# Mutating a minibinder against amidotransferase subunit B

The target is aspartyl/glutamyl-tRNA(Asn/Gln) amidotransferase subunit B 1 from Candidatus Woesebacteria.

Target sequence: MLKILISNPGRSSYFEEAVSLGQNWNLSAKLIADLMINKKLDLQHPEPAGLIKKVVEIIKVEYSDGSDVETAVNEVVAEESKAVKDYNNGKGEVVGFLMGMVQKKLKGKGNPSMVREKLLNKLNER

Starting binder: MSLKDFEAFPDNPEDPMEEARRIVRKRGHDPDSPEGLLAIIQAKKNAELAGGSARAFLFGVAVILDVQ

Every structure and outcome here is a computer prediction, and none has been tested experimentally.

## Step 1: F6I, E7H, V63I

This variant ranks far lower than the starting binder. In helix 1, I6 only grazes the target's F97, where phenylalanine packed well, and H7 loses the salt bridge to target K91. In helix 4, I63 adds contact with target G100, apparently too little to compensate.

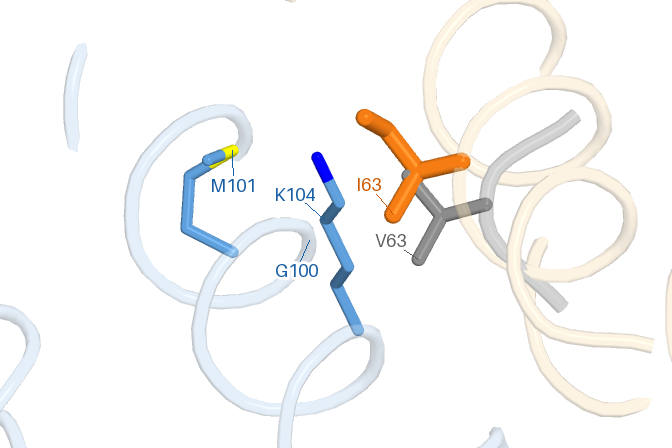
V63I beside target G100, M101 and K104, with the old side chain gray, the new one orange and target residues blue. The close-ups each come from a single predicted structure, whose polar contacts are dashed; the text counts only contacts that most of the models share.

## Step 2: F6H, L37Y, Q42I

The design again falls far below the start. H6 keeps target F97 but loses E93, Y37 trades target I58 for L35, and I42 finds no stable partner. Polar histidine may be a poor substitute for phenylalanine, though the mutations cannot be separated.

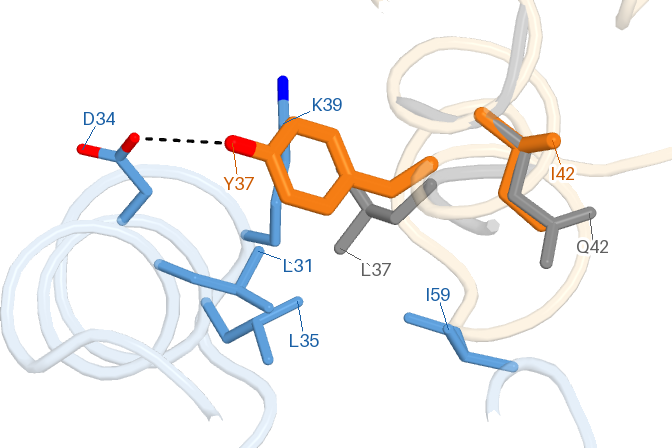
L37Y and Q42I near target L31, L35 and K39, with the old binder overlaid on the new pose.

## Step 3: L3Y, E7Y, G60N

This combination ranks higher, and all three mutations carry forward as the current lead. Y3 keeps leucine's packing, extends it to target V94 and hydrogen-bonds to D86. Y7 replaces the salt bridge to target K91 with a hydrogen bond and packing, removing a negative charge near D86. In helix 4, N60 bonds to the backbone of target G96, where glycine had no side chain to offer.

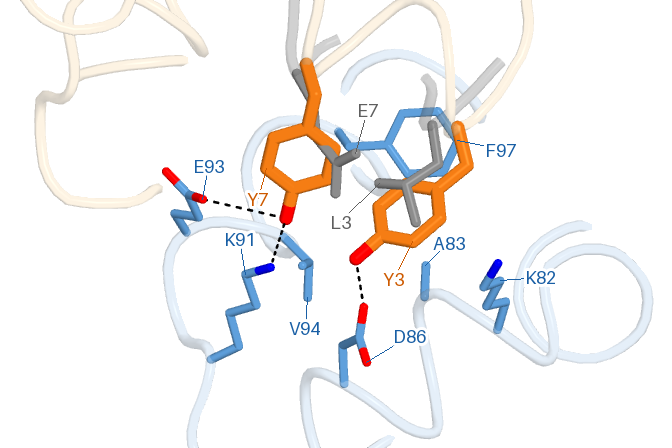
L3Y and E7Y among target K82, D86, K91, V94 and F97.

## Step 4: M1Y, K44N, E48Y

The result ranks lower than the current lead. The binder's first residue stays marginal, so the cost probably lies in helix 3. N44 gives up the salt bridge to target D34 and packing on L31, while Y48 loses the hydrogen bond to target S28.

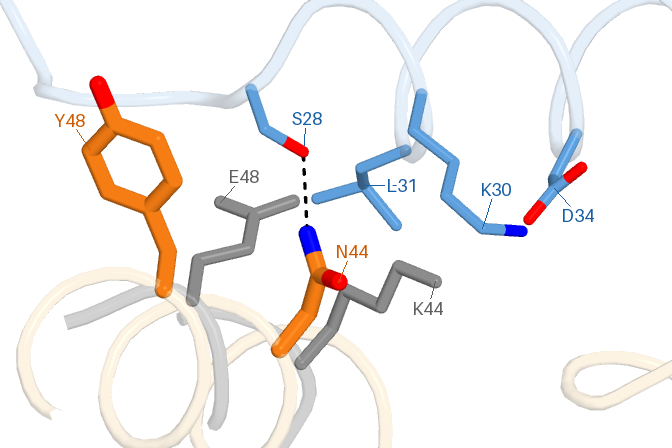
K44N and E48Y facing target S28, K30, L31 and D34.

## Step 5: Y3F, E48I, F59Y

These mutations rank far lower. F3 packs like tyrosine but lacks the hydroxyl that bonded to target D86, and I48 cannot bond to target S28. Y59 adds contact with target M101, but the binder shifts position, making the cause hard to place.

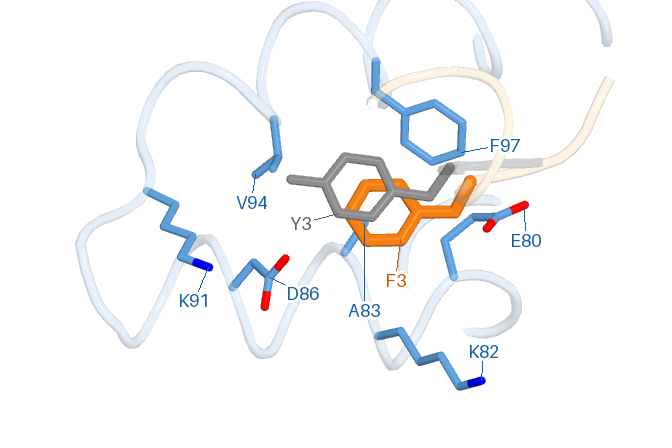
Y3F beside target K82, A83, D86, V94 and F97.

## Step 6: Y3L, F6Y, D32N, A50L

Here the design ranks lower. L3 no longer reaches target D86 or V94, and neutral N32, in a binder loop, loses the salt bridge to target K39. These losses may outweigh the new bond from Y6 to the backbone of target E93 and the packing of L50 on target M99.

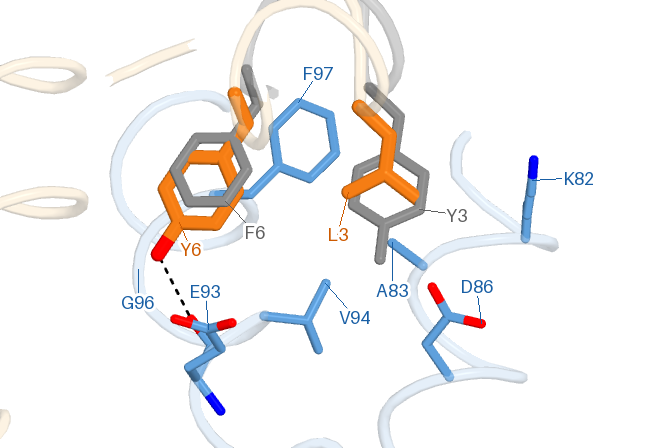
Y3L and F6Y near target D86, E93, G96 and F97.

## Step 7: P31K, K44F, V63L

The current lead stays ahead, as this variant ranks lower. Binder K31 and L63 keep their predecessors' contacts. F44 packs on target K30 and L31 but has no charge to pair with D34, and binder D32 loses its bridge to target K39. The missing charge pairs are a plausible cause.

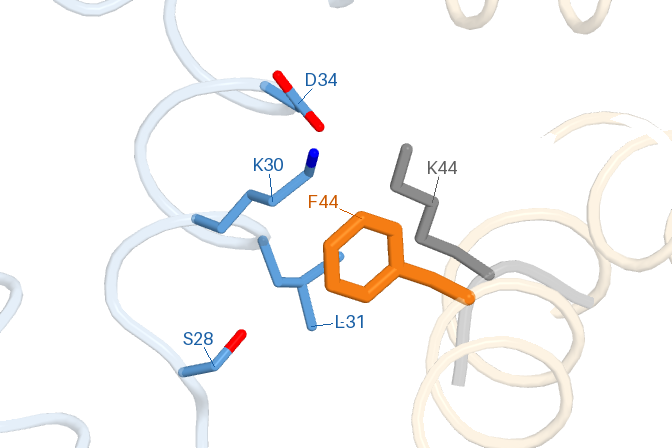
K44F next to target K30, L31 and D34.

## Step 8: P34D, L38Y, K45Q, L65A

This set ranks higher and becomes the current lead, keeping all four mutations. In helix 3, the binder's new D34 forms a salt bridge with target K54. Y38 spreads from target I58 onto I59 and V61 and bonds to the backbone of G108, so both its ring and its polar tip appear well placed. Q45 keeps target P112 but drops a bond to the N26 backbone, and binder position 65 stays out of contact.

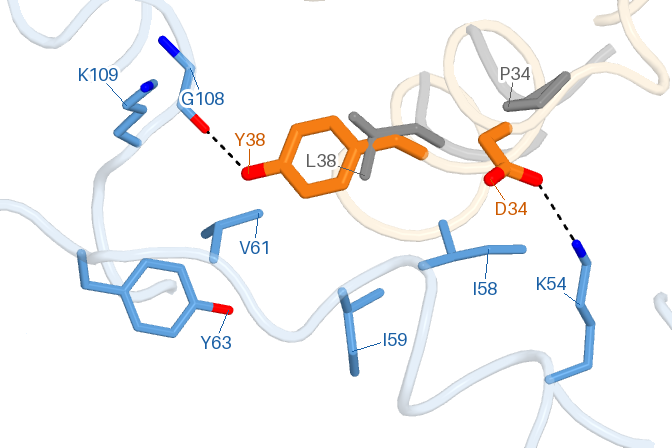
L38Y and P34D with target K54, I58, I59, V61 and G108.

## Step 9: S2T, K4E, Y7R, P10D

The ranking is essentially unchanged, so the current lead stays. E4 gains a salt bridge to target K82, while R7 abandons target K91 and brings a like charge near K82. The effects may cancel. Binder T2 and D10 make little or no contact.

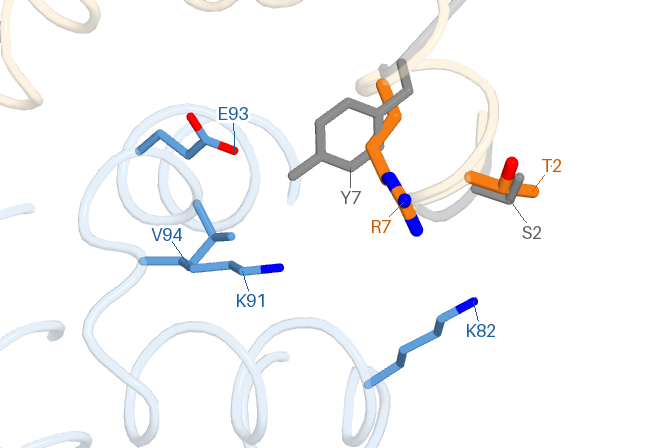
Y7R and S2T near target K82, K91, E93 and V94.

## Step 10: M17H, L49W, N60Y

The variant ranks lower. In helix 2, H17 moves from target D34 to N38. At the end of helix 3, W49 picks up target S113 but stops packing on M99 and R116, suggesting that a broad ring fits less well than leucine. Y60 keeps the bond to target G96 and adds packing, with no net benefit for the set.

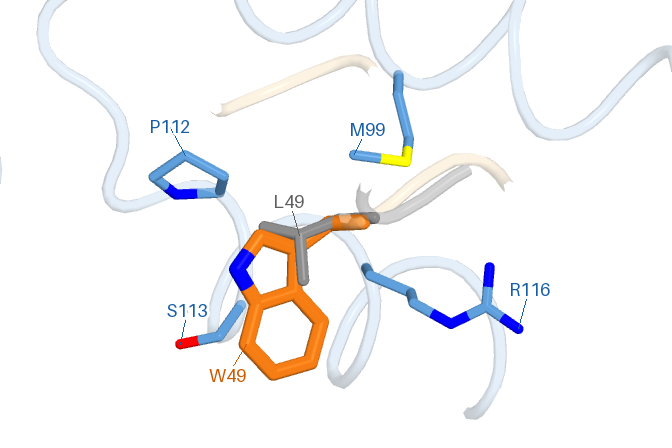
L49W among target M99, P112, S113 and R116.

## Step 11: Y3L, I41L, N46F, A50F

Together these rank lower. Binder L41 preserves isoleucine's hydrophobic contacts, while L3 again loses target D86 and V94. F46 and F50 both pack on target M99, but the hydrogen bond from position 46 to target Q103 disappears and binder L49 leaves M99. The rings may crowd this patch.

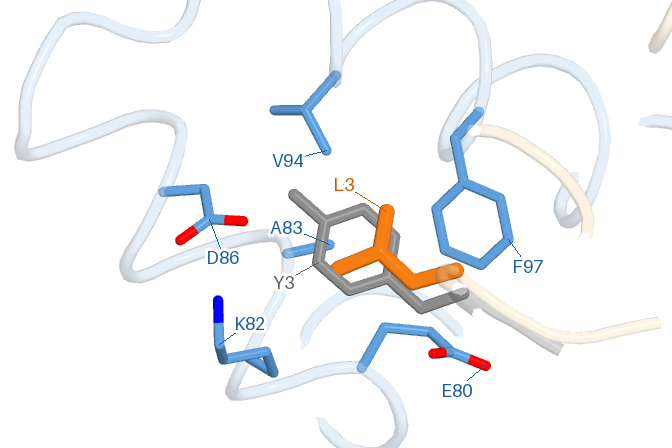
Y3L beside target K82, A83, D86, V94 and F97.

## Step 12: Y38M, Q42Y, E48H, N60Q

This design ranks far lower. M38 retains only target I58, and H48 loses target S28. Those losses probably dominate, since Q60 still bonds to target G96 and Y42 keeps glutamine's contacts while adding target Q103.

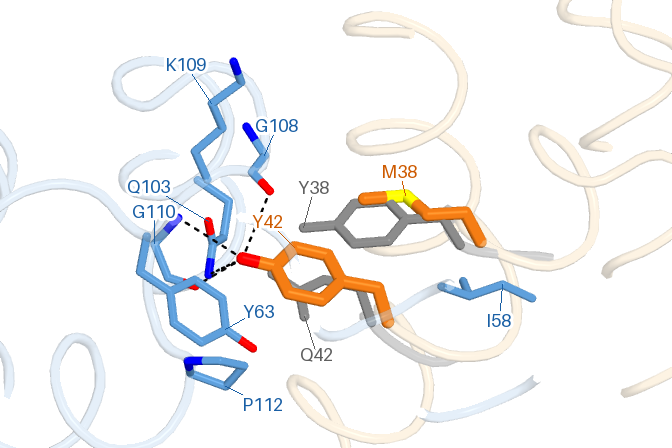
Q42Y and Y38M near target I58, Q103, G108, G110 and P112.

## Step 13: F6Y, L37I, I41M, N46T

These conservative mutations rank lower. I37 loses target L41 and M41 loses target I58, which suggests that this hydrophobic patch is sensitive to side-chain shape. T46 keeps asparagine's contacts. Y6 again bonds to the backbone of target E93, but binder R55 loses its salt bridge to that residue.

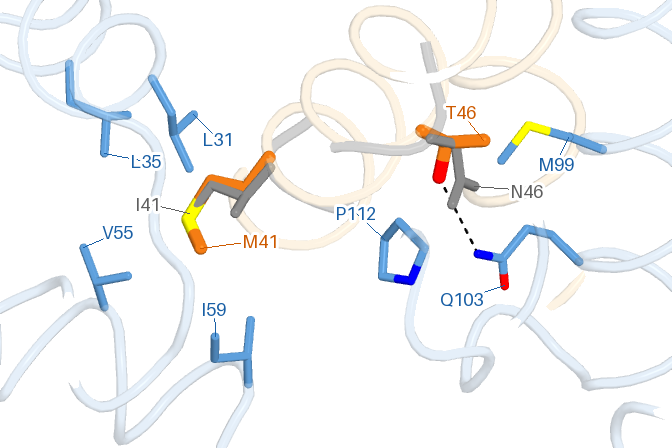
I41M and N46T with target L31, L35, V55, I59, M99 and Q103.

## Step 14: D32L, Y38L, K44V, N60S

The outcome is a far lower rank. Each mutation removes a polar link to the target: L32 to N38, L38 to G108, V44 to D34 and S60 to G96. L38 also withdraws from target I59 and V61. The losses likely add up.

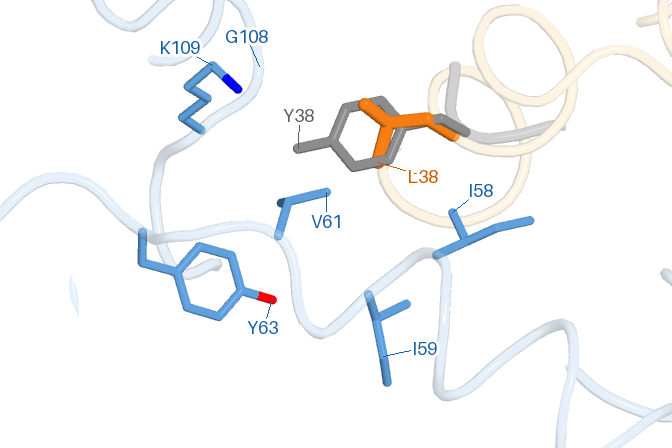
Y38L facing target I58, I59, V61 and G108.

## Step 15: Y3E, F6M, E48G, F59E

This variant also ranks far lower. Of the three aromatic positions around target F97, E3 loses contact, E59 barely reaches it and only M6 still packs. Charged glutamates seem ill suited to that nonpolar ring. G48 also forfeits the bond to target S28.

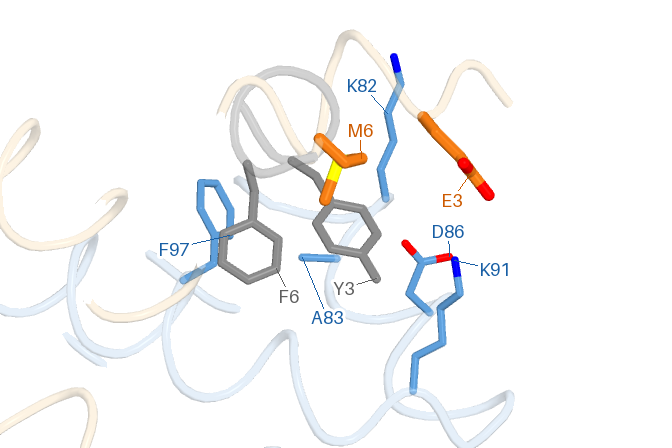
Y3E and F6M near target K82, D86 and F97, with the old binder overlaid on the new pose.

## Step 16: D34K, N46D, L49V, A56S

The design ranks about level with the current lead, which is retained. D46 keeps the bond to target Q103, V49 holds target P112 and R116 but loses M99, and S56 remains peripheral. Binder K34 loses the salt bridge to target K54, hinting that this pair is dispensable.

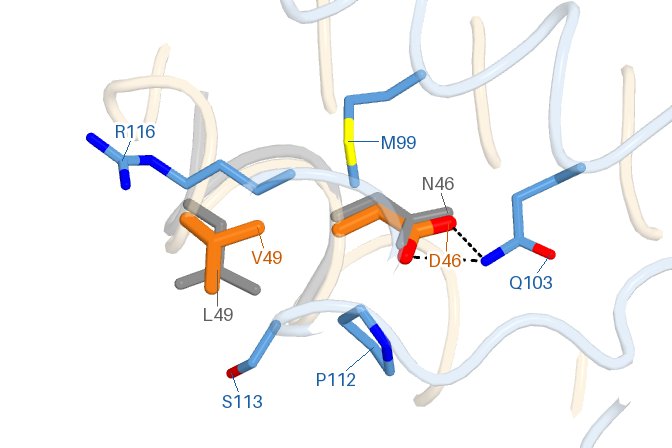
L49V and N46D beside target M99, Q103, P112 and R116.

## Step 17: Y3L, Y7E, N46D

The ranking holds roughly steady, and the current lead stays. L3 and E7 restore their starting contacts, including the salt bridge to target K91, while D46 bonds to and packs on target Q103. Unless D46 masks a loss, the two tyrosines matter less than their contacts imply, which points indirectly to N60 as a source of the gain in step 3.

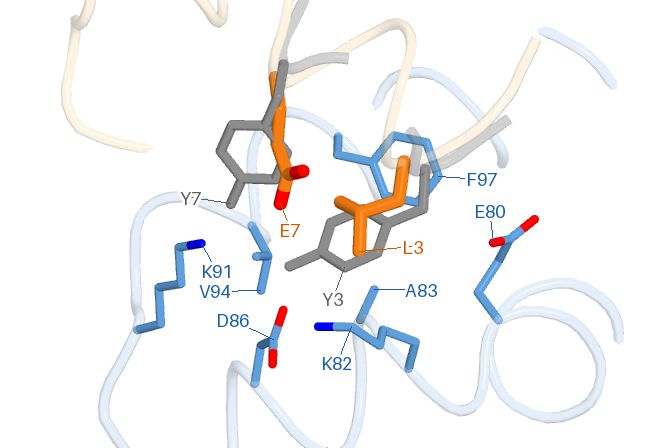
Y3L and Y7E among target K82, D86, K91 and F97.

## Step 18: M1A, Q42K, E48P, V67M

This set ranks far lower. K42 leaves the target's G108 and G110 backbone for I59 and Y63, and binder Y38 loses its own hold on target V61 and G108. P48 drops the bond to target S28 and may distort helix 3. M67 adds contact with target Q103, while A1 stays marginal.

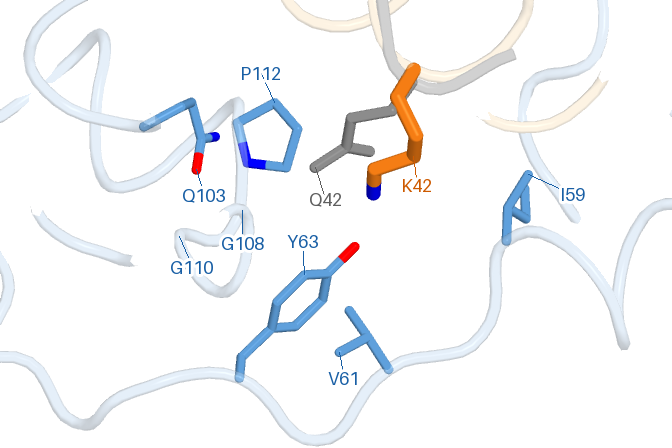
Q42K near target I59, Y63, G108 and G110.

## The final design

The best design comes from step 8 and carries L3Y, E7Y, P34D, L38Y, K45Q, G60N and L65A. It ranks far higher than the start, and its interface is predicted with confidence.

Final binder: MSYKDFYAFPDNPEDPMEEARRIVRKRGHDPDSDEGLYAIIQAKQNAELAGGSARAFLFNVAVIADVQ

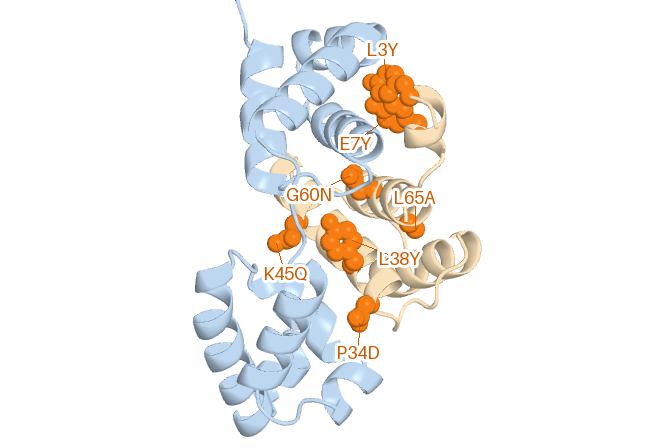
The whole final complex, with the target pale blue, the binder pale orange and side chains that differ from the start as orange spheres.

## What this target wants

The predictions favor nonpolar packing on two patches. Binder L37, Y38 and I41 cover the surface formed by target L31, L35, I58 and I59, while binder F6, F59 and a leucine or tyrosine at position 3 surround target F97. Between the patches, binder L49 rests on target M99, P112 and R116, where valine appears tolerated.

The favored polar links pair binder Y38 and Q42 with the backbone of the target's G108–G110 loop, and binder N60 with the backbone of target G96. Binder K44 supplies a positive charge for target D34, E48 bonds to target S28, and asparagine or aspartate at 46 meets target Q103. Binder positions 7 and 34 look more forgiving.

The predictions disfavor stripping away these polar links, putting charges against target F97 and crowding target M99 with large rings. Every variant that replaces binder F6, Y38, K44 or E48 ranks lower. Since mutations always come in groups, however, each position's role remains an inference.